# Side-chain edits to a minibinder for a DUF493 domain-containing protein

The target is a DUF493 domain-containing protein from an Acidobacteriota bacterium.

Target sequence: MTKNQRDQLQESNTKSDKVELEFPLTYAFKVFVDPRTVKEESLYQLVISLLNRPDCVKNSATKSSKTGKYLSYTLNVALENRTEMENLYNAFKQLHGVKYLL

Starting binder sequence: MDEVKEDKLELIEFILDNAKKKGVSLDFSERISIFELSILEEFLSESMSDEEIESADHNFRRRAEQEAKDHGSGTGIEAFIFYLEETREYLREN

All structures and outcomes described here are computed predictions, not experimental measurements.

## Trial 1: D7F/E10I

D7F/E10I is predicted to weaken binding greatly relative to the starting design. In the binder's first helix, D7 forms a salt bridge with target K69, and E10 hydrogen-bonds to target S65, T67 and the loop backbone. Hydrophobic side chains cannot supply these bonds, which may explain why the variant cannot be placed reliably.

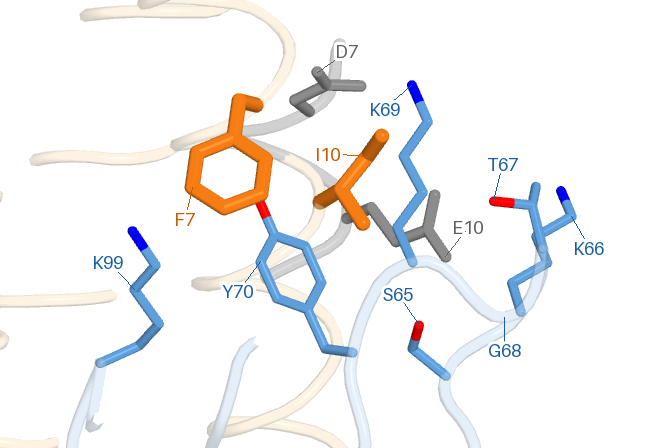
D7F/E10I overlaid on the earlier pose near target S65, T67 and K69, with old side chains gray, new ones orange and target residues blue. Only one of the repeated predictions is pictured each time, with dashes for its possible hydrogen bonds; the description keeps to bonds found in a majority of the models.

## Trial 2: D27M/F28L

The calculation strongly disfavors D27M/F28L. The binder's loop residue 27 trades contact with target K18 for a marginal one with Y27, while residue 28 moves from target L102 to Y89. The binder shifts, and its F35 and I39 leave target Y100, a loss that probably outweighs a new hydrogen bond to target Y89.

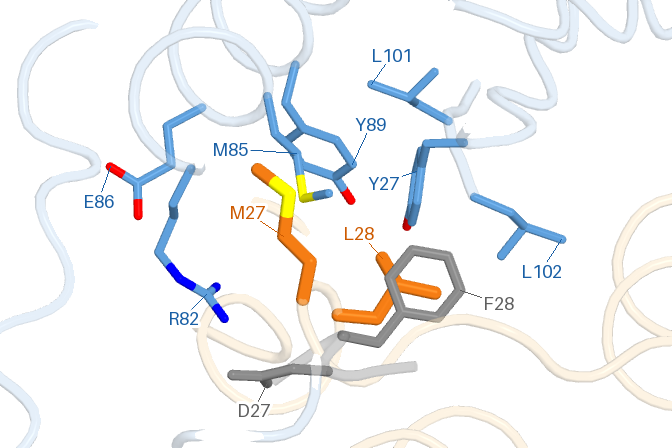
D27M/F28L with target Y27, Y89 and L102.

## Trial 3: E10V/L37V

With E10V/L37V, computed binding goes down sharply, and no dependable arrangement emerges. Binder L37 has no stable target contact, whereas valine at position 10 removes the hydrogen bonds to the target's S65–T67 loop. Both variants lacking E10 point to a need for polarity here, although neither isolates it.

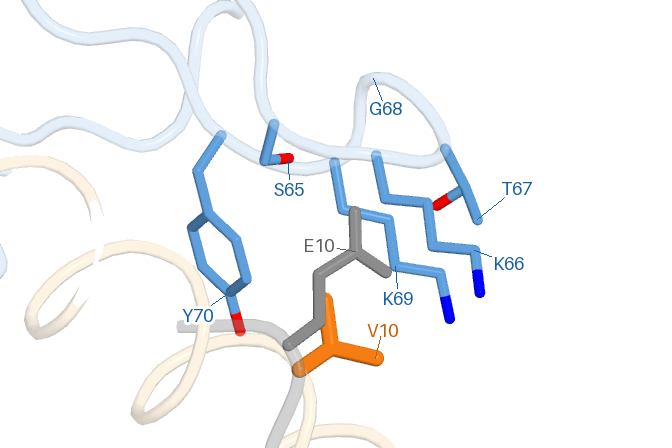
E10V superimposed on the earlier pose beside target S65, K66 and T67.

## Trial 4: I39F/E46D

I39F/E46D is predicted to strengthen binding. In the binder's third helix, phenylalanine keeps isoleucine's contact with target Y100, plausibly offering that ring a broader surface, while residue 46 stays free of steady contacts. The pose adjusts, adding hydrogen bonds from binder K22 to target Y27 and from binder R31 to the target's L101 backbone. Both edits are carried forward in the best design so far.

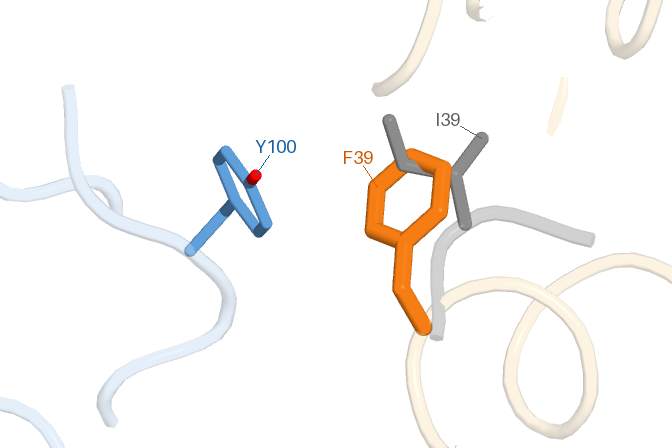
I39F beside target Y100.

## Trial 5: D7P/I34M

D7P/I34M is predicted to be highly deleterious. The binding geometry becomes uncertain. Proline removes binder D7's salt bridge with target K69 and may distort the first helix. Methionine replaces binder I34, which rests against target Y89, with a more flexible chain. Either edit could be responsible.

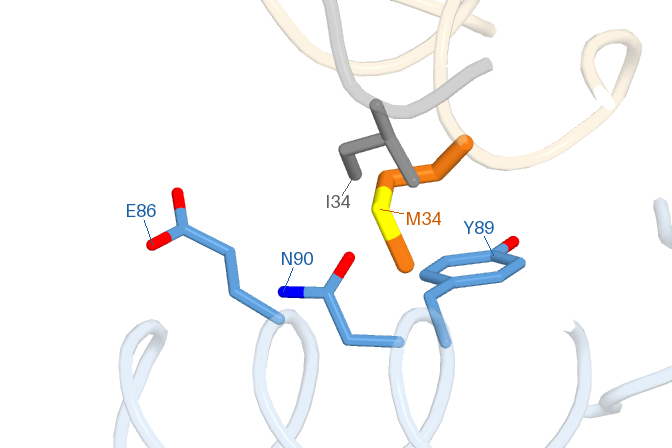
I34M laid onto the earlier pose near target E86, Y89 and N90.

## Trial 6: F28W/I77L

Predicted binding is reduced by F28W/I77L. In the best design so far, neither binder position holds a steady target contact, and the replacements add none. The pose nevertheless moves, and binder K22 loses contact with target K30, suggesting an indirect effect through the binder's own packing.

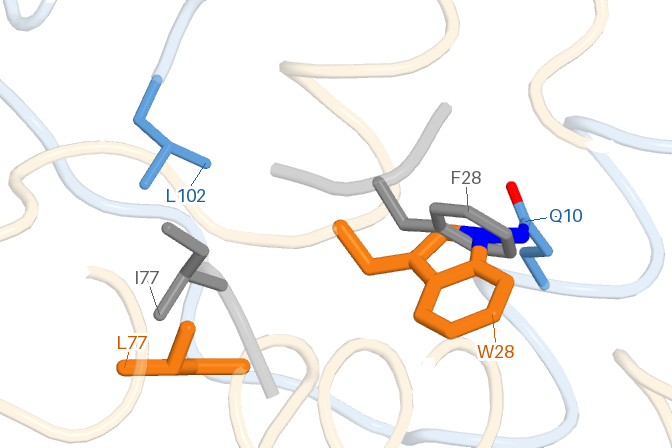
F28W/I77L with target Q10 and L102.

## Trial 7: F14M/S73D

For F14M/S73D, computed binding falls steeply. Binder F14 lies against target F32, Y70 and the strand and loop residues around them. Methionine retains most of these neighbors but loses target K63, and may fill the site less well than a flat ring. Binder residue 73 remains off the interface, while binder N18 gains a hydrogen bond to target K30 and binder K22 loses contact with it.

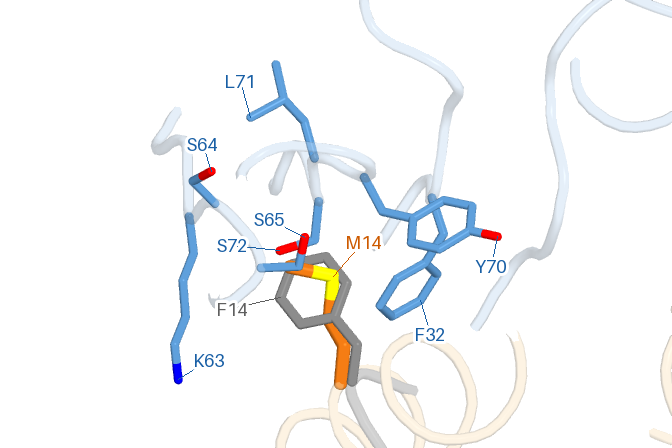
F14M among target F32, K63, Y70 and S72.

## Trial 8: E30R/R31K

E30R/R31K is disfavored by the calculation. Reversing the charge at binder position 30, in the second helix, removes a salt bridge with target R82. Lysine at 31 preserves charge but loses arginine's hydrogen bond to the target's L101 backbone and its contact with L102. The binder shifts, and its K22 loses hydrogen bonds to target Y27 and A28.

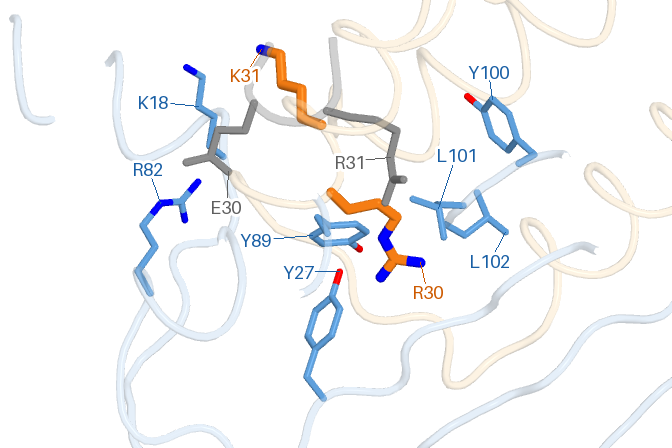
E30R/R31K near target R82, L101 and L102.

## Trial 9: E3F/S25T

E3F/S25T is predicted to weaken binding substantially. Binder F3 only grazes target K99, while T25 turns a faint loop contact into a backbone hydrogen bond with target Y27. The accompanying shift appears to cost more: binder A19 leaves target L102, and binder K22 again loses its bonds to target Y27 and A28.

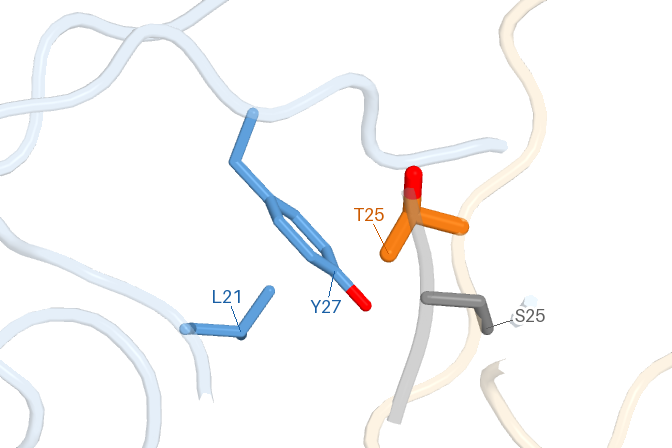
S25T beside target L21 and Y27.

## Trial 10: I34Q/F35W

Predicted binding is greatly reduced with I34Q/F35W. Binder I34 and F35 normally cover target Y89, Y100 and L101. Glutamine makes this patch more polar and tryptophan makes it bulkier, but the variant's placement is too uncertain to reveal which matters.

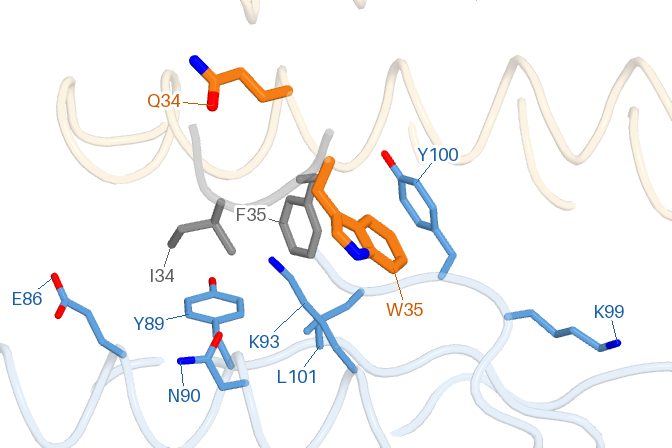
I34Q/F35W near target Y89, K93, Y100 and L101.

## Trial 11: I15W/A19L

The calculation weighs heavily against I15W/A19L. The enlarged binder residues keep their target partners: F32, Y100 and L102 for position 15, and L102 for position 19. Their bulk probably displaces the first helix. Although binder D17 gains a salt bridge with target K63, binder D7 and K22 lose hydrogen bonds to target Y70 and Y27, respectively.

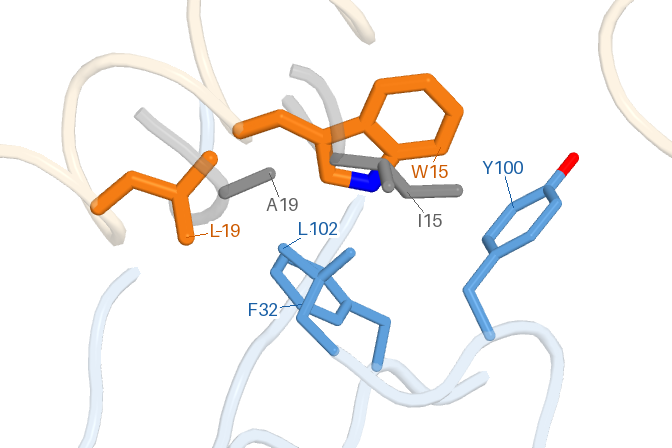
I15W/A19L against target F32, Y100 and L102.

## Trial 12: R31Q/F80Y

Predicted binding is improved by R31Q/F80Y. Binder Q31 preserves arginine's hydrogen bond to the target's L101 backbone and its contact with L102, so positive charge seems unnecessary there. Binder Y80, in the fifth helix, keeps the ring contacts with target Y100 and L102 and adds a hydrogen bond to Y100. Binder K22 also gains bonds to target Y89 and the L102 backbone. The edits' contributions cannot be separated, and both join the best design so far.

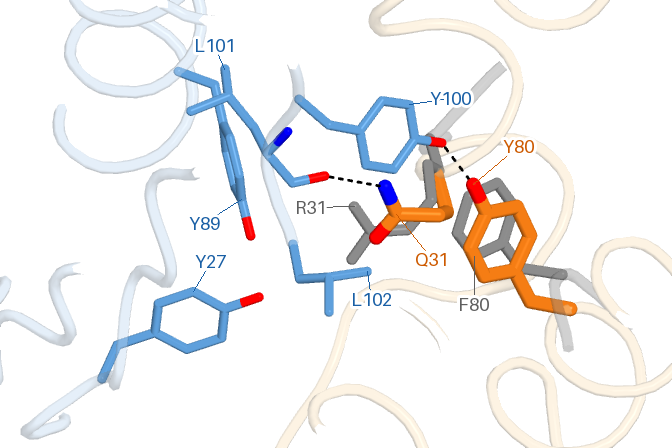
R31Q/F80Y beside target Y100, L101 and L102.

## Trial 13: F14Y/N18I

F14Y/N18I is predicted to be severely deleterious. No well-defined complex results. Tyrosine adds a hydroxyl to the closely surrounded ring at binder position 14, and isoleucine cannot reproduce binder N18's hydrogen bond to target K30. Crowding and lost polarity are both possible causes.

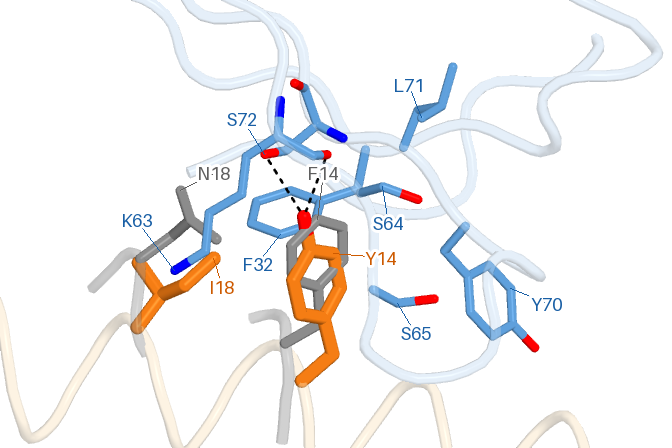
F14Y/N18I near target F32, K63 and Y70.

## Trial 14: N18E/S33P

Computed binding goes down markedly with N18E/S33P. Binder E18 exchanges the hydrogen bond to target K30 for salt bridges with K30 and K63, which looks favorable. Binder P33 scarcely reaches target K93, and binder Q31 loses contact with target L102. The contacts explain the outcome poorly, though proline may disturb the second helix.

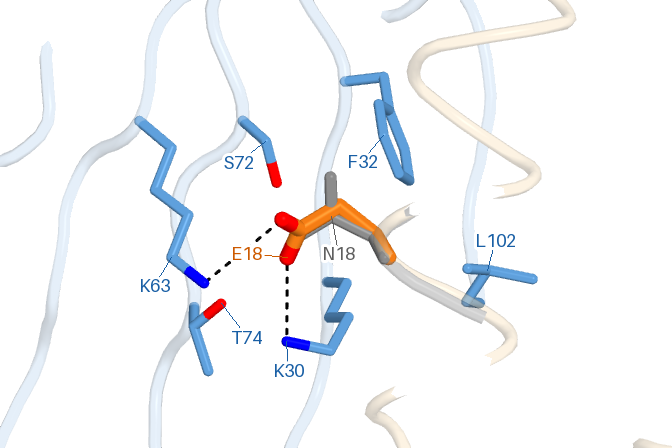
N18E near target K30, F32 and K63.

## Trial 15: K8F/S25D

K8F/S25D is strongly disfavored by the calculation. Binder K8 only brushes target Y70, and binder S25 lies at the edge of target L21 and Y27. Such light contacts do not explain why the variant has no reliable docked position.

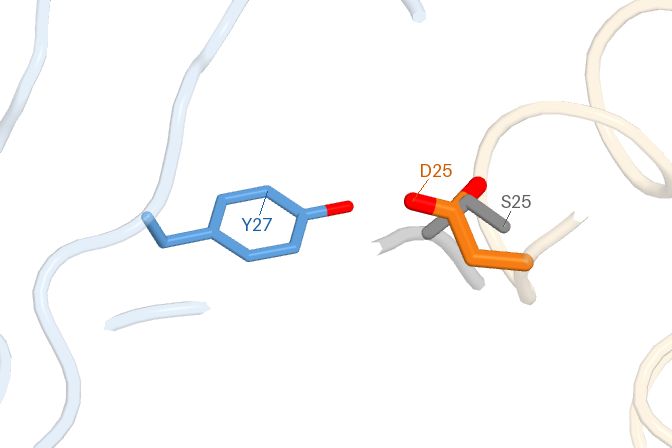
S25D overlaid on the earlier pose beside target Y27.

## Trial 16: Q31E/S33P

Q31E/S33P is predicted to weaken binding by a wide margin. Unlike glutamine or arginine, glutamate's side chain cannot donate a hydrogen bond, and binder residue 31 loses target L101 and L102. Binder P33 meets target K93 and binder I32 reaches Y89, but binder I34 loses both partners and binder F35 leaves target L101. This again suggests that proline disrupts the second helix.

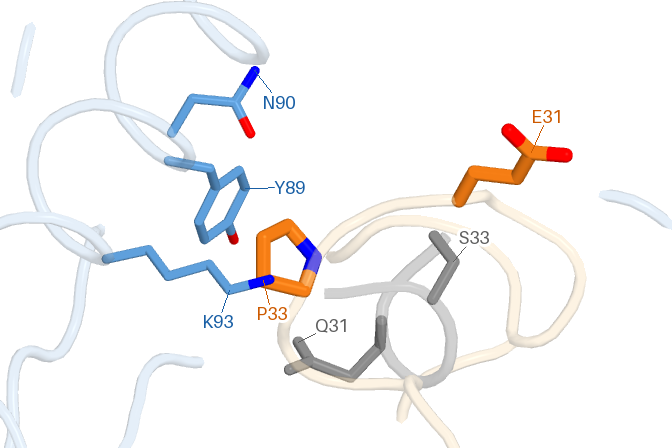
Q31E/S33P near target Y89, N90 and K93, with the old binder laid onto the new pose.

## Trial 17: N18V/F39W

With N18V/F39W, predicted binding is much reduced. Binder V18 adds contact with target L102 but gives up the hydrogen bond to K30, while binder W39 reaches only target Y100, as phenylalanine does. Binder K22 loses its bonds to target Y27, Y89 and L102, a plausible cause that cannot be assigned to either edit.

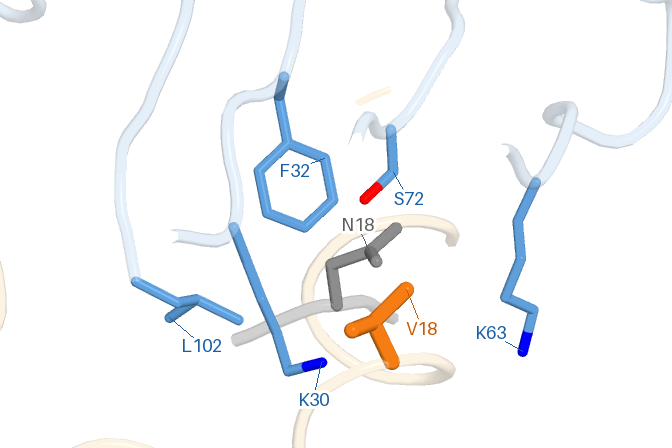
N18V among target K30, F32 and L102.

## The final design and what the predictions favor

The best design overall comes from trial 12 and carries R31Q/I39F/E46D/F80Y. Its predicted binding is far better than that of the starting design, and its interface is modelled with confidence.

Final binder sequence: MDEVKEDKLELIEFILDNAKKKGVSLDFSEQISIFELSFLEEFLSDSMSDEEIESADHNFRRRAEQEAKDHGSGTGIEAYIFYLEETREYLREN

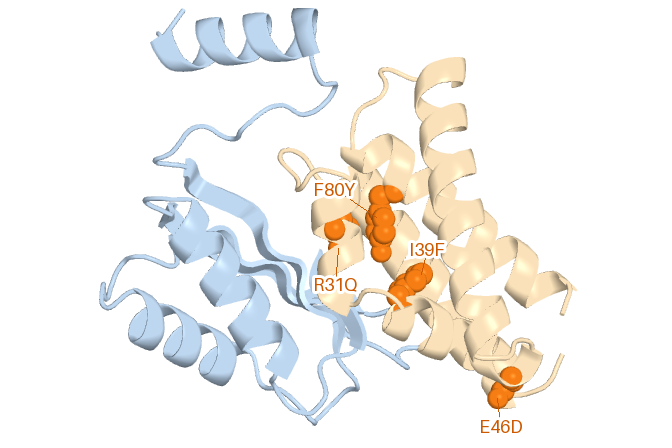
The final complex, with the target pale blue, the binder pale orange and side chains that differ from the start as orange spheres.

Because every trial pairs two edits, preferences at single positions remain inferences. Along the binder's first helix, the predictions favor acidic residues at 7 and 10 for the target's S65–K69 loop, phenylalanine at 14 between target F32 and Y70, modest hydrophobic side chains at 15 and 19, and asparagine at 18 beside target K30. In the following loop, they favor a lysine at 22 that can reach target Y27, A28, Y89 and L102.

Around the target's helices and C-terminal strand, the favored binder has glutamate at 30 opposite target R82, a hydrogen-bond donor such as glutamine at 31 for the target's L101 backbone, and isoleucine at 34 against target Y89. Binder F35, F39 and Y80 surround target Y100 with aromatic rings, the last also supplying a hydrogen bond.

The predictions argue against hydrophobic replacements for the polar anchors, proline at binder positions 7 and 33, and tryptophan at 15, 28, 35 or 39. They also disfavor new contacts gained at the expense of binder K22's hydrogen bonds or the packing around target Y100.